Substitutions in a minibinder against an HTH tetR-type domain-containing protein

The target was an HTH tetR-type domain-containing protein, represented by this sequence: MADTTNKLGHKIGARGGRTRQAILDATRALLNERHYGEIRVADLASAAGVSPSNFYTYFKTVEEPVLALCEAAATDFQGLAAHFQADWPGDKAFAIGRAFILDVMAIWRDHGQVLRVEHMLADNGEAAFVESRVRRLRRLHLAIERRVAQAHAAGLHPKDYSPRLASYQIASIAESTAASFDLLRRADTPEAILDTAAIIIVKLTTGR

The starting design was a 65-residue minibinder: MTEEERFRRIFRRIFFRMYGESDENEELSEDFFEEMSSPEEALKDIIIMALSNGISEEEILELIS

Co-folded model of the target and the binder:
């Protein structure tokens, strides 16, 4: 197994791995404090307790540690597809939808500012973040599409209801609920926010 | 070749027809095939998805053959 090395070819083993992780932790912390566009390499290096030169051993830009954090969020997203693996029978559909929304909300508690930056930059056309968002959501979109297509074939959705396009909207509603939770709390209780999102997702998924 | 191996190959062909051929889609195809309770159920699922995506019955029959 090859050793991890720096630019000089020296091993950077466990110390190098800890330094890289410190930069990622500092990046996450700074994203919670400042807008992405205000963060410079010097800010990340300072927050991580490393020199700018040492930072450049691991990352060339502010974008690179942010993309690494997006990969961590994407990993957490992969388990969401399980909610759509089995059928959503009428007596269980609300509970399944609710559990799905709760899991999305939990991931957004852990990664919220990273995910906001991913969405913002992807929406602005930044190719790396467009790709990051696509990969993060791909398995979830396919799982939702499969479930919607079953209901569509059973005649529960209108003929022109596209399972693929519906999957994008269903995922978007779930993420919006999590992303806008503090704003939505001005309108109603946590339980009402969750229950309403679950009702919407159930109707859009099952057609019942 | 086993019946399961045959169904897995058919599933992958239909999946690639829907989403394109790539290493990522090969992995996703394998994962989705394995998530079903049986190869028969997996094949039923992917056929339903293909019809919902506008792939004709004629083309589906060709992919199965």
């Amino acid at each position: 197994m090859a050793d991890t090395t720096n630019k000089l070819g020296h091993k950077i083993g466990a110390r190098g791995g800890r330094t890289r992780q410190a930069i990622l932790d500092a990046t996450r912390a700074l994203l919670n404090e400042r807008h992405y566009g205000e963060i410079r390499v010097a800010d990340l290096a300072s927050a991580a307790g490393v020199s700018p030169s040492n930072f450049y051993t691991y990352f060339k830009t502010v974008e690179e540690p942010v993309l690494a954090l997006c990969e961590a969020a994407a990993t957490d997203f992969q388990g969401l597809a399980a909610h759509f693996q089995a059928d959503w029978p009428g007596d269980k559909a609300f509970a399944i939808g609710r559990a799905f929304i709760l899991d999305v909300m939990a991931i957004w508690r852990d990664h919220g500012q990273v995910l906001r930056v991913e969405h913002m930059l992807a929406d602005n056309g930044e190719a790396a973040f467009v790709e990051s968002r696509v990969r993060r959501l791909r398995r979830l979109h396919l799982a939702i599409e499969r479930r919607v297509a079953q209901a569509h074939a059973a005649g529960l959705h209108p003929k022109d209801y596209s399972p693929r396009l519906a999957s994008y909207q269903i995922a978007s509603i779930a993420e919006s609920t999590a992303a806008s939770f503090d704003l939505l709390r001005r309108a109603d209780t946590p339980e009402a926010i969750l229950d309403t999102a679950a009702i919407i997702i159930v109707k859009l998924t099952t057609g019942r | 070749m086993t019946e399961e191996e045959r169904f897995r190959r058919i599933f992958r062909r239909i999946f690639f027809r829907m989403y394109g051929e790539s290493d990522e889609n090969e992995e996703l195809s394998e994962d989705f095939f394995e998530e079903m309770s049986s190869p028969e159920e997996a094949l039923k699922d992917i056929i339903i998805m293909a019809l919902s995506n506008g792939i004709s019955e004629e083309e589906i029959l060709e992919l199965i053959s």

All structures and outcomes described here were computed predictions, and none was verified by measurement.

Under Met36Trp/Met49Val/Asn53Met, predicted affinity moved sharply downward from that of the starting design, which served as the initial reference. In the reference, Met49 on the binder's third helix lay against target Glu145 and Arg146, Asn53 hydrogen-bonded to target Glu145 and Arg164, and the loop residue Met36 only grazed the target. The candidate could not be placed reliably, and no single substitution could be blamed.

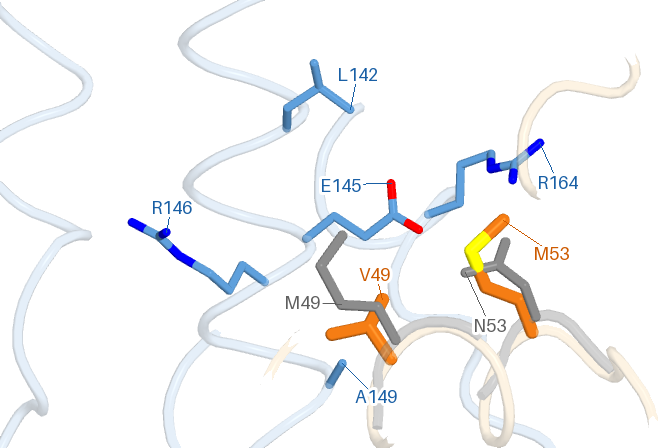
Asn53Met and Met49Val are overlaid on the reference pose near target Glu145, Arg146 and Arg164, with old side chains gray, new ones orange and target residues blue. Each close-up shows one of several predicted models, with close polar atoms joined by dashes; a bond that most other predictions lack is treated as absent in the text.

Tyr19Phe/Leu28Phe/Asp45Val was expected to weaken binding greatly. It removed the hydroxyl through which binder Tyr19 bonded to target Glu145 and the carboxylate through which Asp45 bonded to target Gln150, and it enlarged Leu28, which had rested on target Arg138 and Leu142. No dependable binding mode emerged, possibly because of the lost polar groups.

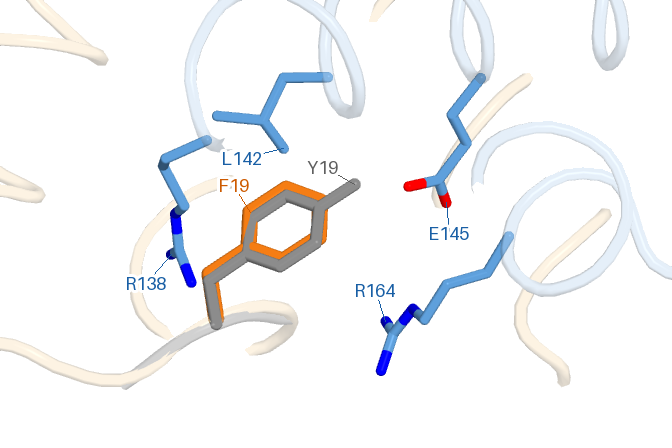
Tyr19Phe is overlaid on the reference pose beside target Leu142, Glu145 and Arg164.

For the Ser52Trp candidate, the modelled strength of binding shrank markedly. Ser52, on the binder's third helix, had sat against target Pro163. The position of the altered binder was uncertain, which suggested that this close approach left too little room for an indole ring.

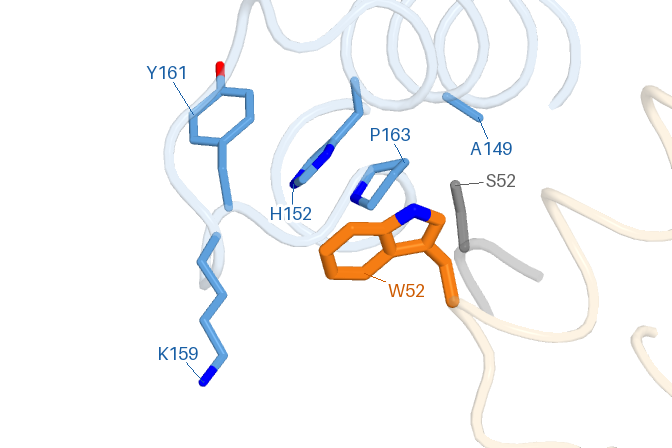
Ser52Trp is shown with target Ala149, His152, Tyr161 and Pro163.

The predicted effect of Tyr19Asp was to lower affinity greatly. From the binder's first helix, Tyr19 had contacted target Leu142 and Arg164 while bonding to Glu145. No credible complex was obtained with aspartate, which probably offered too little nonpolar surface and brought a negative charge toward the target's glutamate.

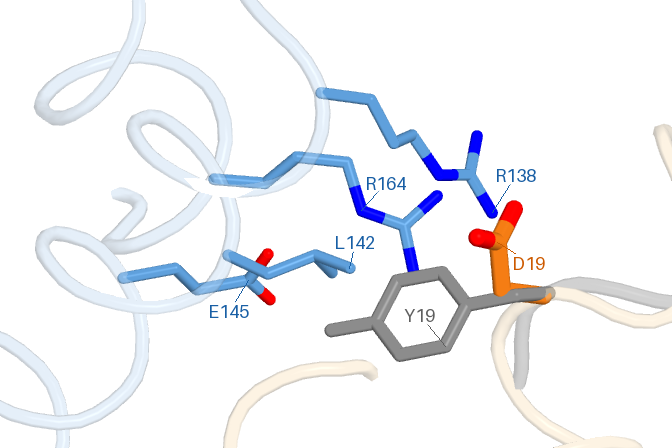
Tyr19Asp is overlaid on the reference pose near target Leu142, Glu145 and Arg164.

Under Phe32Val, computed affinity hardly moved, and the reference was retained. Phe32, on the binder's second helix, had covered target Arg139, Leu142, Ala143 and Arg146, whereas valine merely brushed Leu142 and Arg146. Binder Asn53 gained contact with target Pro163, and binder Asp45 lost its packing against target Arg146. The ring appeared dispensable in this design despite its broad footprint.

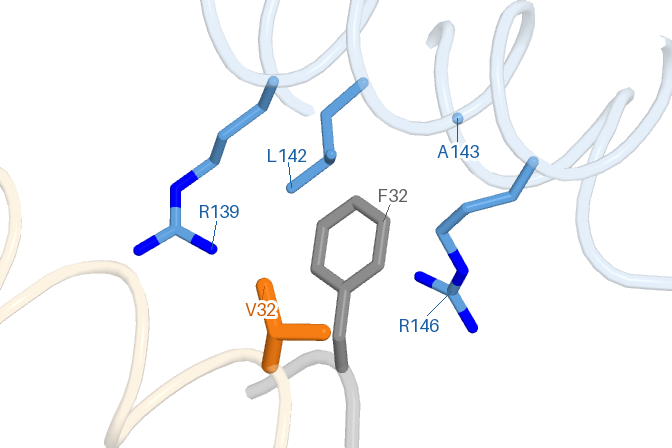
Phe32Val is shown with target Arg139, Leu142, Ala143 and Arg146.

Glu24Met/Asn25Ser/Leu28Phe was expected to improve binding, and this candidate became the reference. On the binder's second helix, Glu24 had scarcely reached the target, but Met24 settled against target Glu131 and Val134. Ser25 gave up the hydrogen bond to target Arg138, and Phe28 kept contact with that arginine but not with Leu142. Elsewhere, binder Glu27 gained a salt bridge to target Arg135, while binder Met36 and Asn53 met target Arg146 and Pro163, respectively. Added nonpolar contact may have outweighed the lost bond, although no substitution was isolated. Leu28Phe had also occurred in a much poorer candidate, so it did not decide the outcome alone.

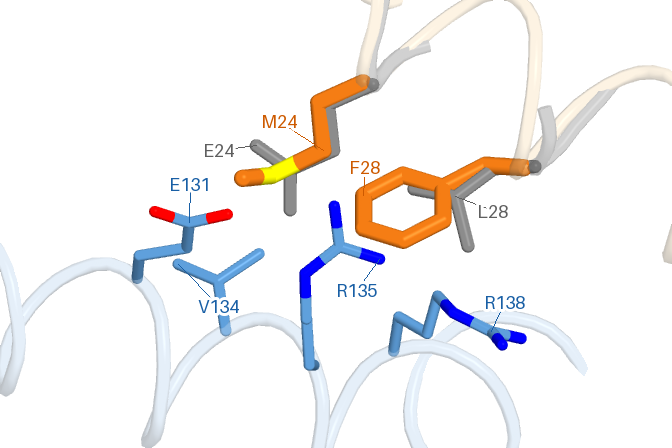
Leu28Phe and Glu24Met are shown near target Glu131, Val134, Arg135 and Arg138, with the previous binder overlaid on the new pose.

For the Asp45Ala candidate, predicted binding strength fell far below that of the new reference. Asp45, on the binder's third helix, had formed a salt bridge with target Arg146 and a hydrogen bond with target Gln150. Alanine could supply neither, a likely reason why the binder found no well-defined position.

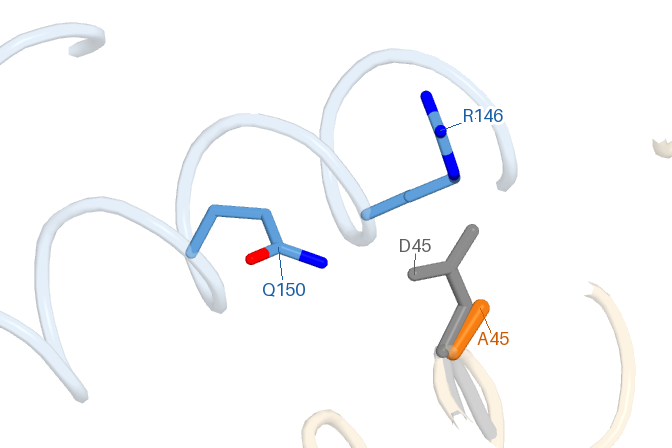
Asp45Ala is overlaid on the reference pose beside target Arg146 and Gln150.

The computed effect of Phe28Asp/Asp31Arg/Asn53Gly was a large drop in affinity. The binder lost the ring that lay on target Arg138 and the amide that bonded to target Glu145 and the Arg164 backbone. Binder Asp31 had made no consistent contact in this reference. The resulting complex was too uncertain to show which change mattered most.

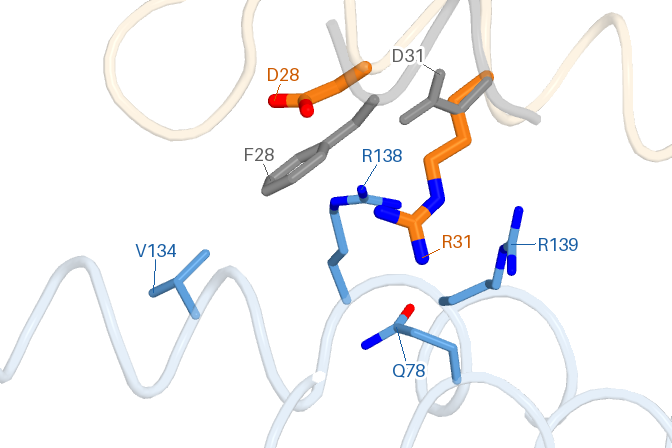
Phe28Asp and Asp31Arg are overlaid on the reference pose near target Val134, Arg138 and Arg139.

Under Phe32Ile, predicted affinity moved steeply downward. Binder Phe32 had leaned on target Leu142 and Arg146, and isoleucine retained only the leucine contact. Valine had surrendered more contact in the starting design at no evident cost, so the contacts did not explain the difference; the two substitutions were, however, made in different references.

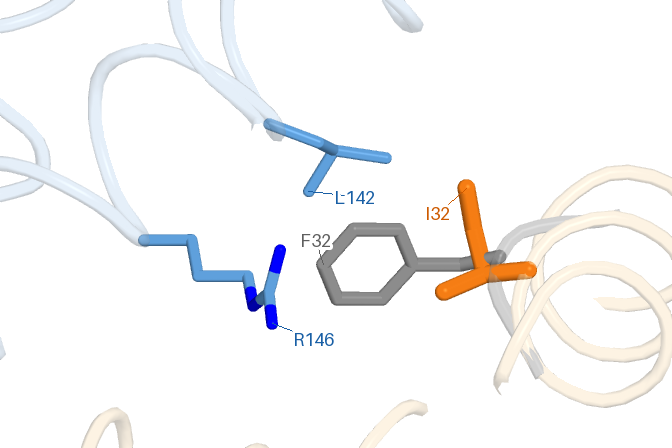
Phe32Ile is shown with target Leu142 and Arg146.

Glu35Tyr was expected to improve binding greatly and was carried forward into the reference. Glu35, on the binder's second helix, had formed a salt bridge with target Arg139. Tyrosine instead lay against target Ala81, Gln85 and Ala143, hydrogen-bonded to the backbones of Ala81 and Gln85, and bonded to Gln85 through its own backbone. Binder Phe28 also gained contact with target Arg135, while Met24 left target Val134. The gain plausibly came from engaging another target helix with a side chain able both to pack and to hydrogen-bond.

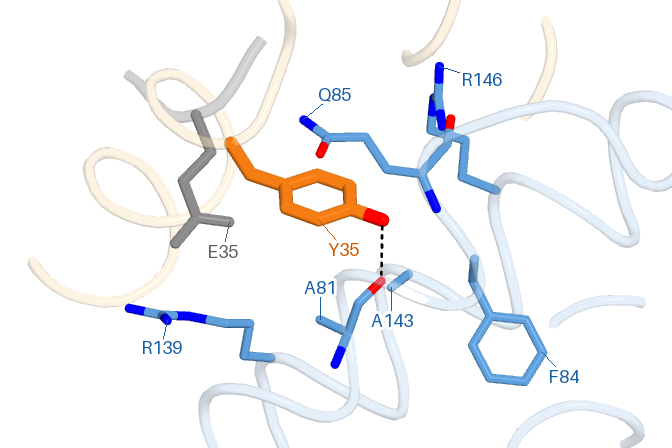
Glu35Tyr is shown with target Ala81, Gln85, Arg139 and Ala143.

For the Asp31Arg/Tyr35Arg/Lys44Met candidate, modelled binding strength shrank severely. In the updated reference, binder Asp31 paired with target Arg139, whereas Lys44 only skimmed target Gln150. No trustworthy placement was found. Charge reversal beside a target arginine and removal of the Tyr35 ring were both plausible causes.

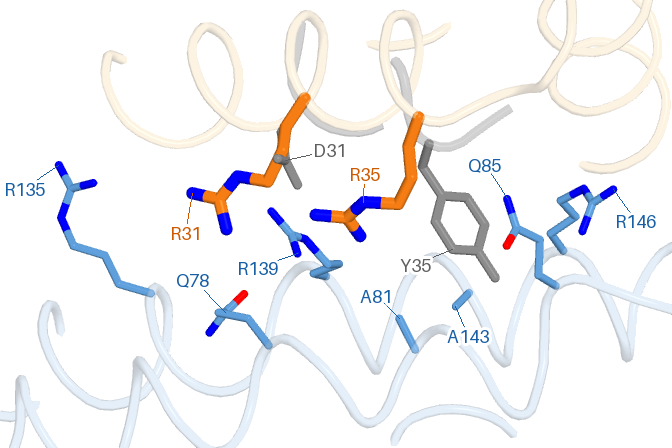
Tyr35Arg and Asp31Arg are overlaid on the reference pose near target Gln85, Arg135, Arg139 and Arg146.

The predicted consequence of Asn53Tyr was much lower affinity. Binder Asn53 had fitted against target Pro163 while bonding to Glu145 and the Arg164 backbone. The bound arrangement became doubtful with tyrosine, which was probably too long to reproduce the hydrogen bonds of a compact amide.

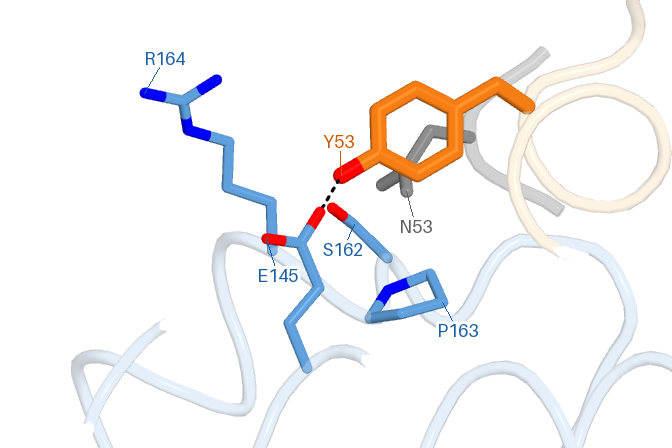
Asn53Tyr is shown with target Glu145, Pro163 and Arg164.

Under Tyr19Arg/Asp31Tyr/Glu41Trp, computed affinity moved far downward. Binder Tyr19 had nestled among target Arg138, Leu142, Glu145 and Arg164, so its replacement would have put positive charge near two arginines. The salt bridge from binder Asp31 to target Arg139 was also forfeited, while Glu41 had no lasting contact to lose. Without a reliable complex, these contributions remained unresolved.

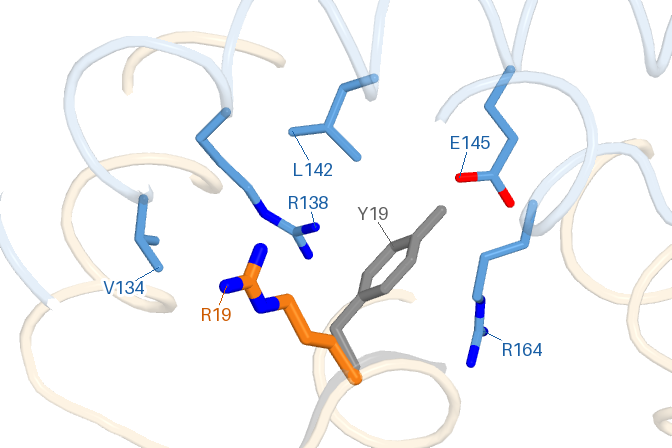
Tyr19Arg is overlaid on the reference pose among target Arg138, Leu142, Glu145 and Arg164.

Phe28Glu/Tyr35Glu/Ile48Ala was expected to weaken binding substantially. Binder Phe28 had spanned target Val134, Arg135 and Arg138, Tyr35 had engaged target Ala81 and Gln85, and Ile48 had covered target Ala149. The candidate had no convincing fit, suggesting that extra negative charge could not replace this packing even on an arginine-rich surface.

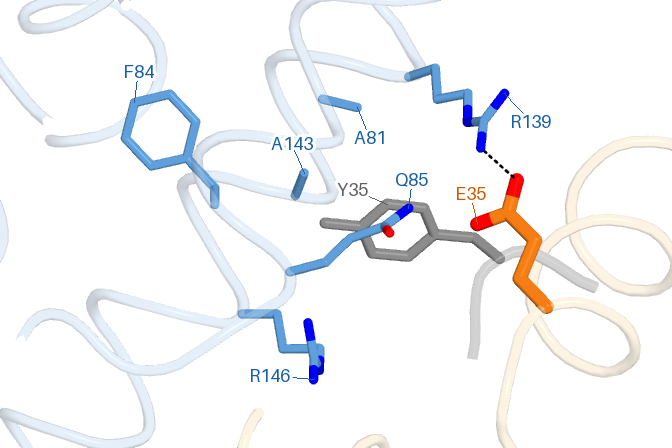
Tyr35Glu is shown with target Ala81, Gln85, Arg139 and Ala143.

For the Ile48Gly candidate, the predicted strength of binding shrank drastically. Glycine removed the binder side chain that had rested on target Ala149, and the binding mode became indeterminate. Lost hydrophobic contact, destabilization of the third helix by glycine, or both could have been responsible.

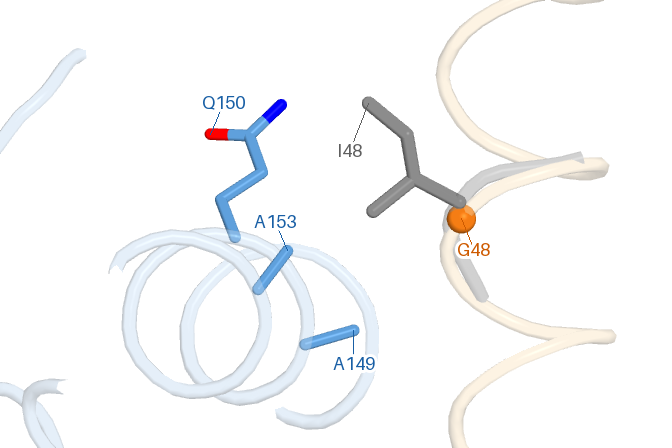
Ile48Gly is overlaid on the reference pose beside target Ala149, Gln150 and Ala153.

The modelled effect of Phe28Asn/Tyr35Phe/Ile48Phe was to reduce affinity sharply. Binder position 35 kept its ring but lost the hydroxyl suited to bonding with the target backbone, position 28 lost its aromatic surface, and position 48 became bulkier beside target Ala149. The candidate could not be positioned with confidence, and the value of the hydroxyl alone was not established.

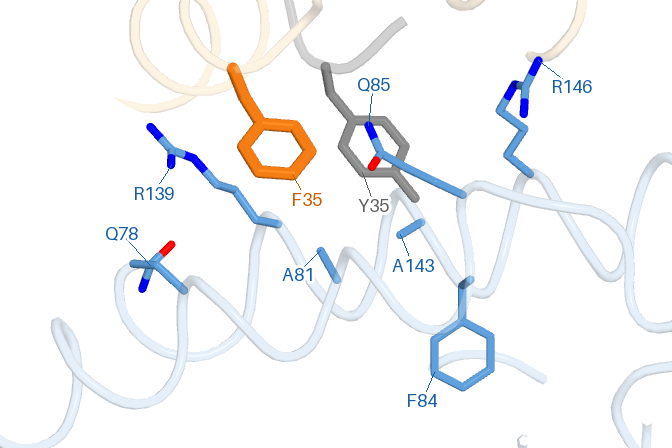
Tyr35Phe is shown with target Ala81, Phe84, Gln85 and Ala143.

Under Met49Val, predicted affinity moved strongly downward. Binder Met49 had extended across target Glu145, Arg146 and Ala149. Valine, shorter and less favorable in a helix, probably could not fill that space, and no secure placement resulted. This substitution, earlier one of a group of three, was thus damaging by itself in this reference.

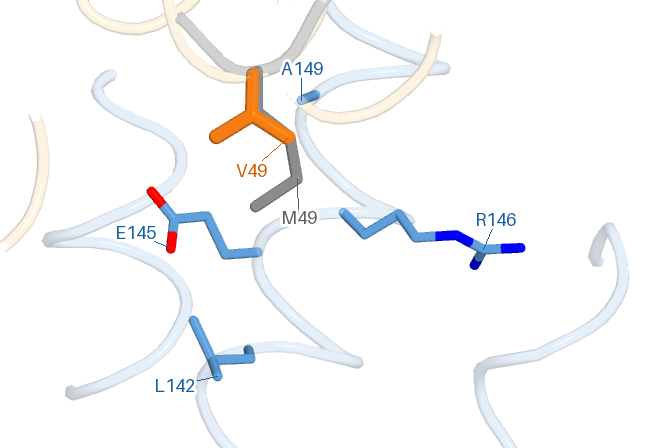
Met49Val is shown with target Leu142, Glu145, Arg146 and Ala149.

The best design overall carried Glu24Met/Asn25Ser/Leu28Phe/Glu35Tyr, had a confidently modelled interface and was predicted to bind far better than the starting design. Its sequence was: MTEEERFRRIFRRIFFRMYGESDMSEEFSEDFFEYMSSPEEALKDIIIMALSNGISEEEILELIS

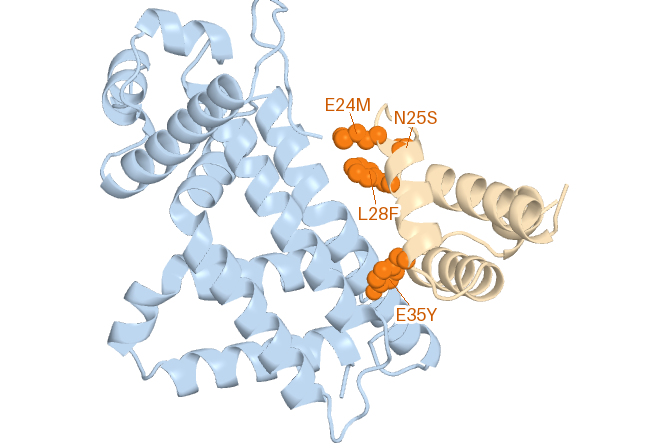
The whole final complex is shown with the target pale blue, the binder pale orange and the side chains that differ from the start as orange spheres.

Overall, the predictions favored a binder that combined packing across the target's arginine-rich face with well-placed polar groups. The clearest gain came from tyrosine at binder position 35, reaching target Ala81 and Gln85. Single substitutions also supported keeping tyrosine at 19 against target Leu142 and Glu145, aspartate at 45 for target Arg146 and Gln150, and hydrophobic isoleucine at 48 and long, flexible methionine at 49 near target Ala149. Small or compact polar side chains were preferred at 52 and 53, where serine finally bonded to target His152 and the Ala149 backbone, and asparagine to target Glu145 and the Arg164 backbone.

Binder Met24, Ser25 and Phe28 were favored only as a group, and the case for Asp31 opposite target Arg139 likewise rested on combined substitutions. Phenylalanine was the safest choice at binder position 32, although valine was tolerated in the starting design. The predictions disfavored bulky rings at 52 and 53, shortened side chains at 19, 45, 48 and 49, isoleucine at 32 and, less certainly, new arginines facing those of the target.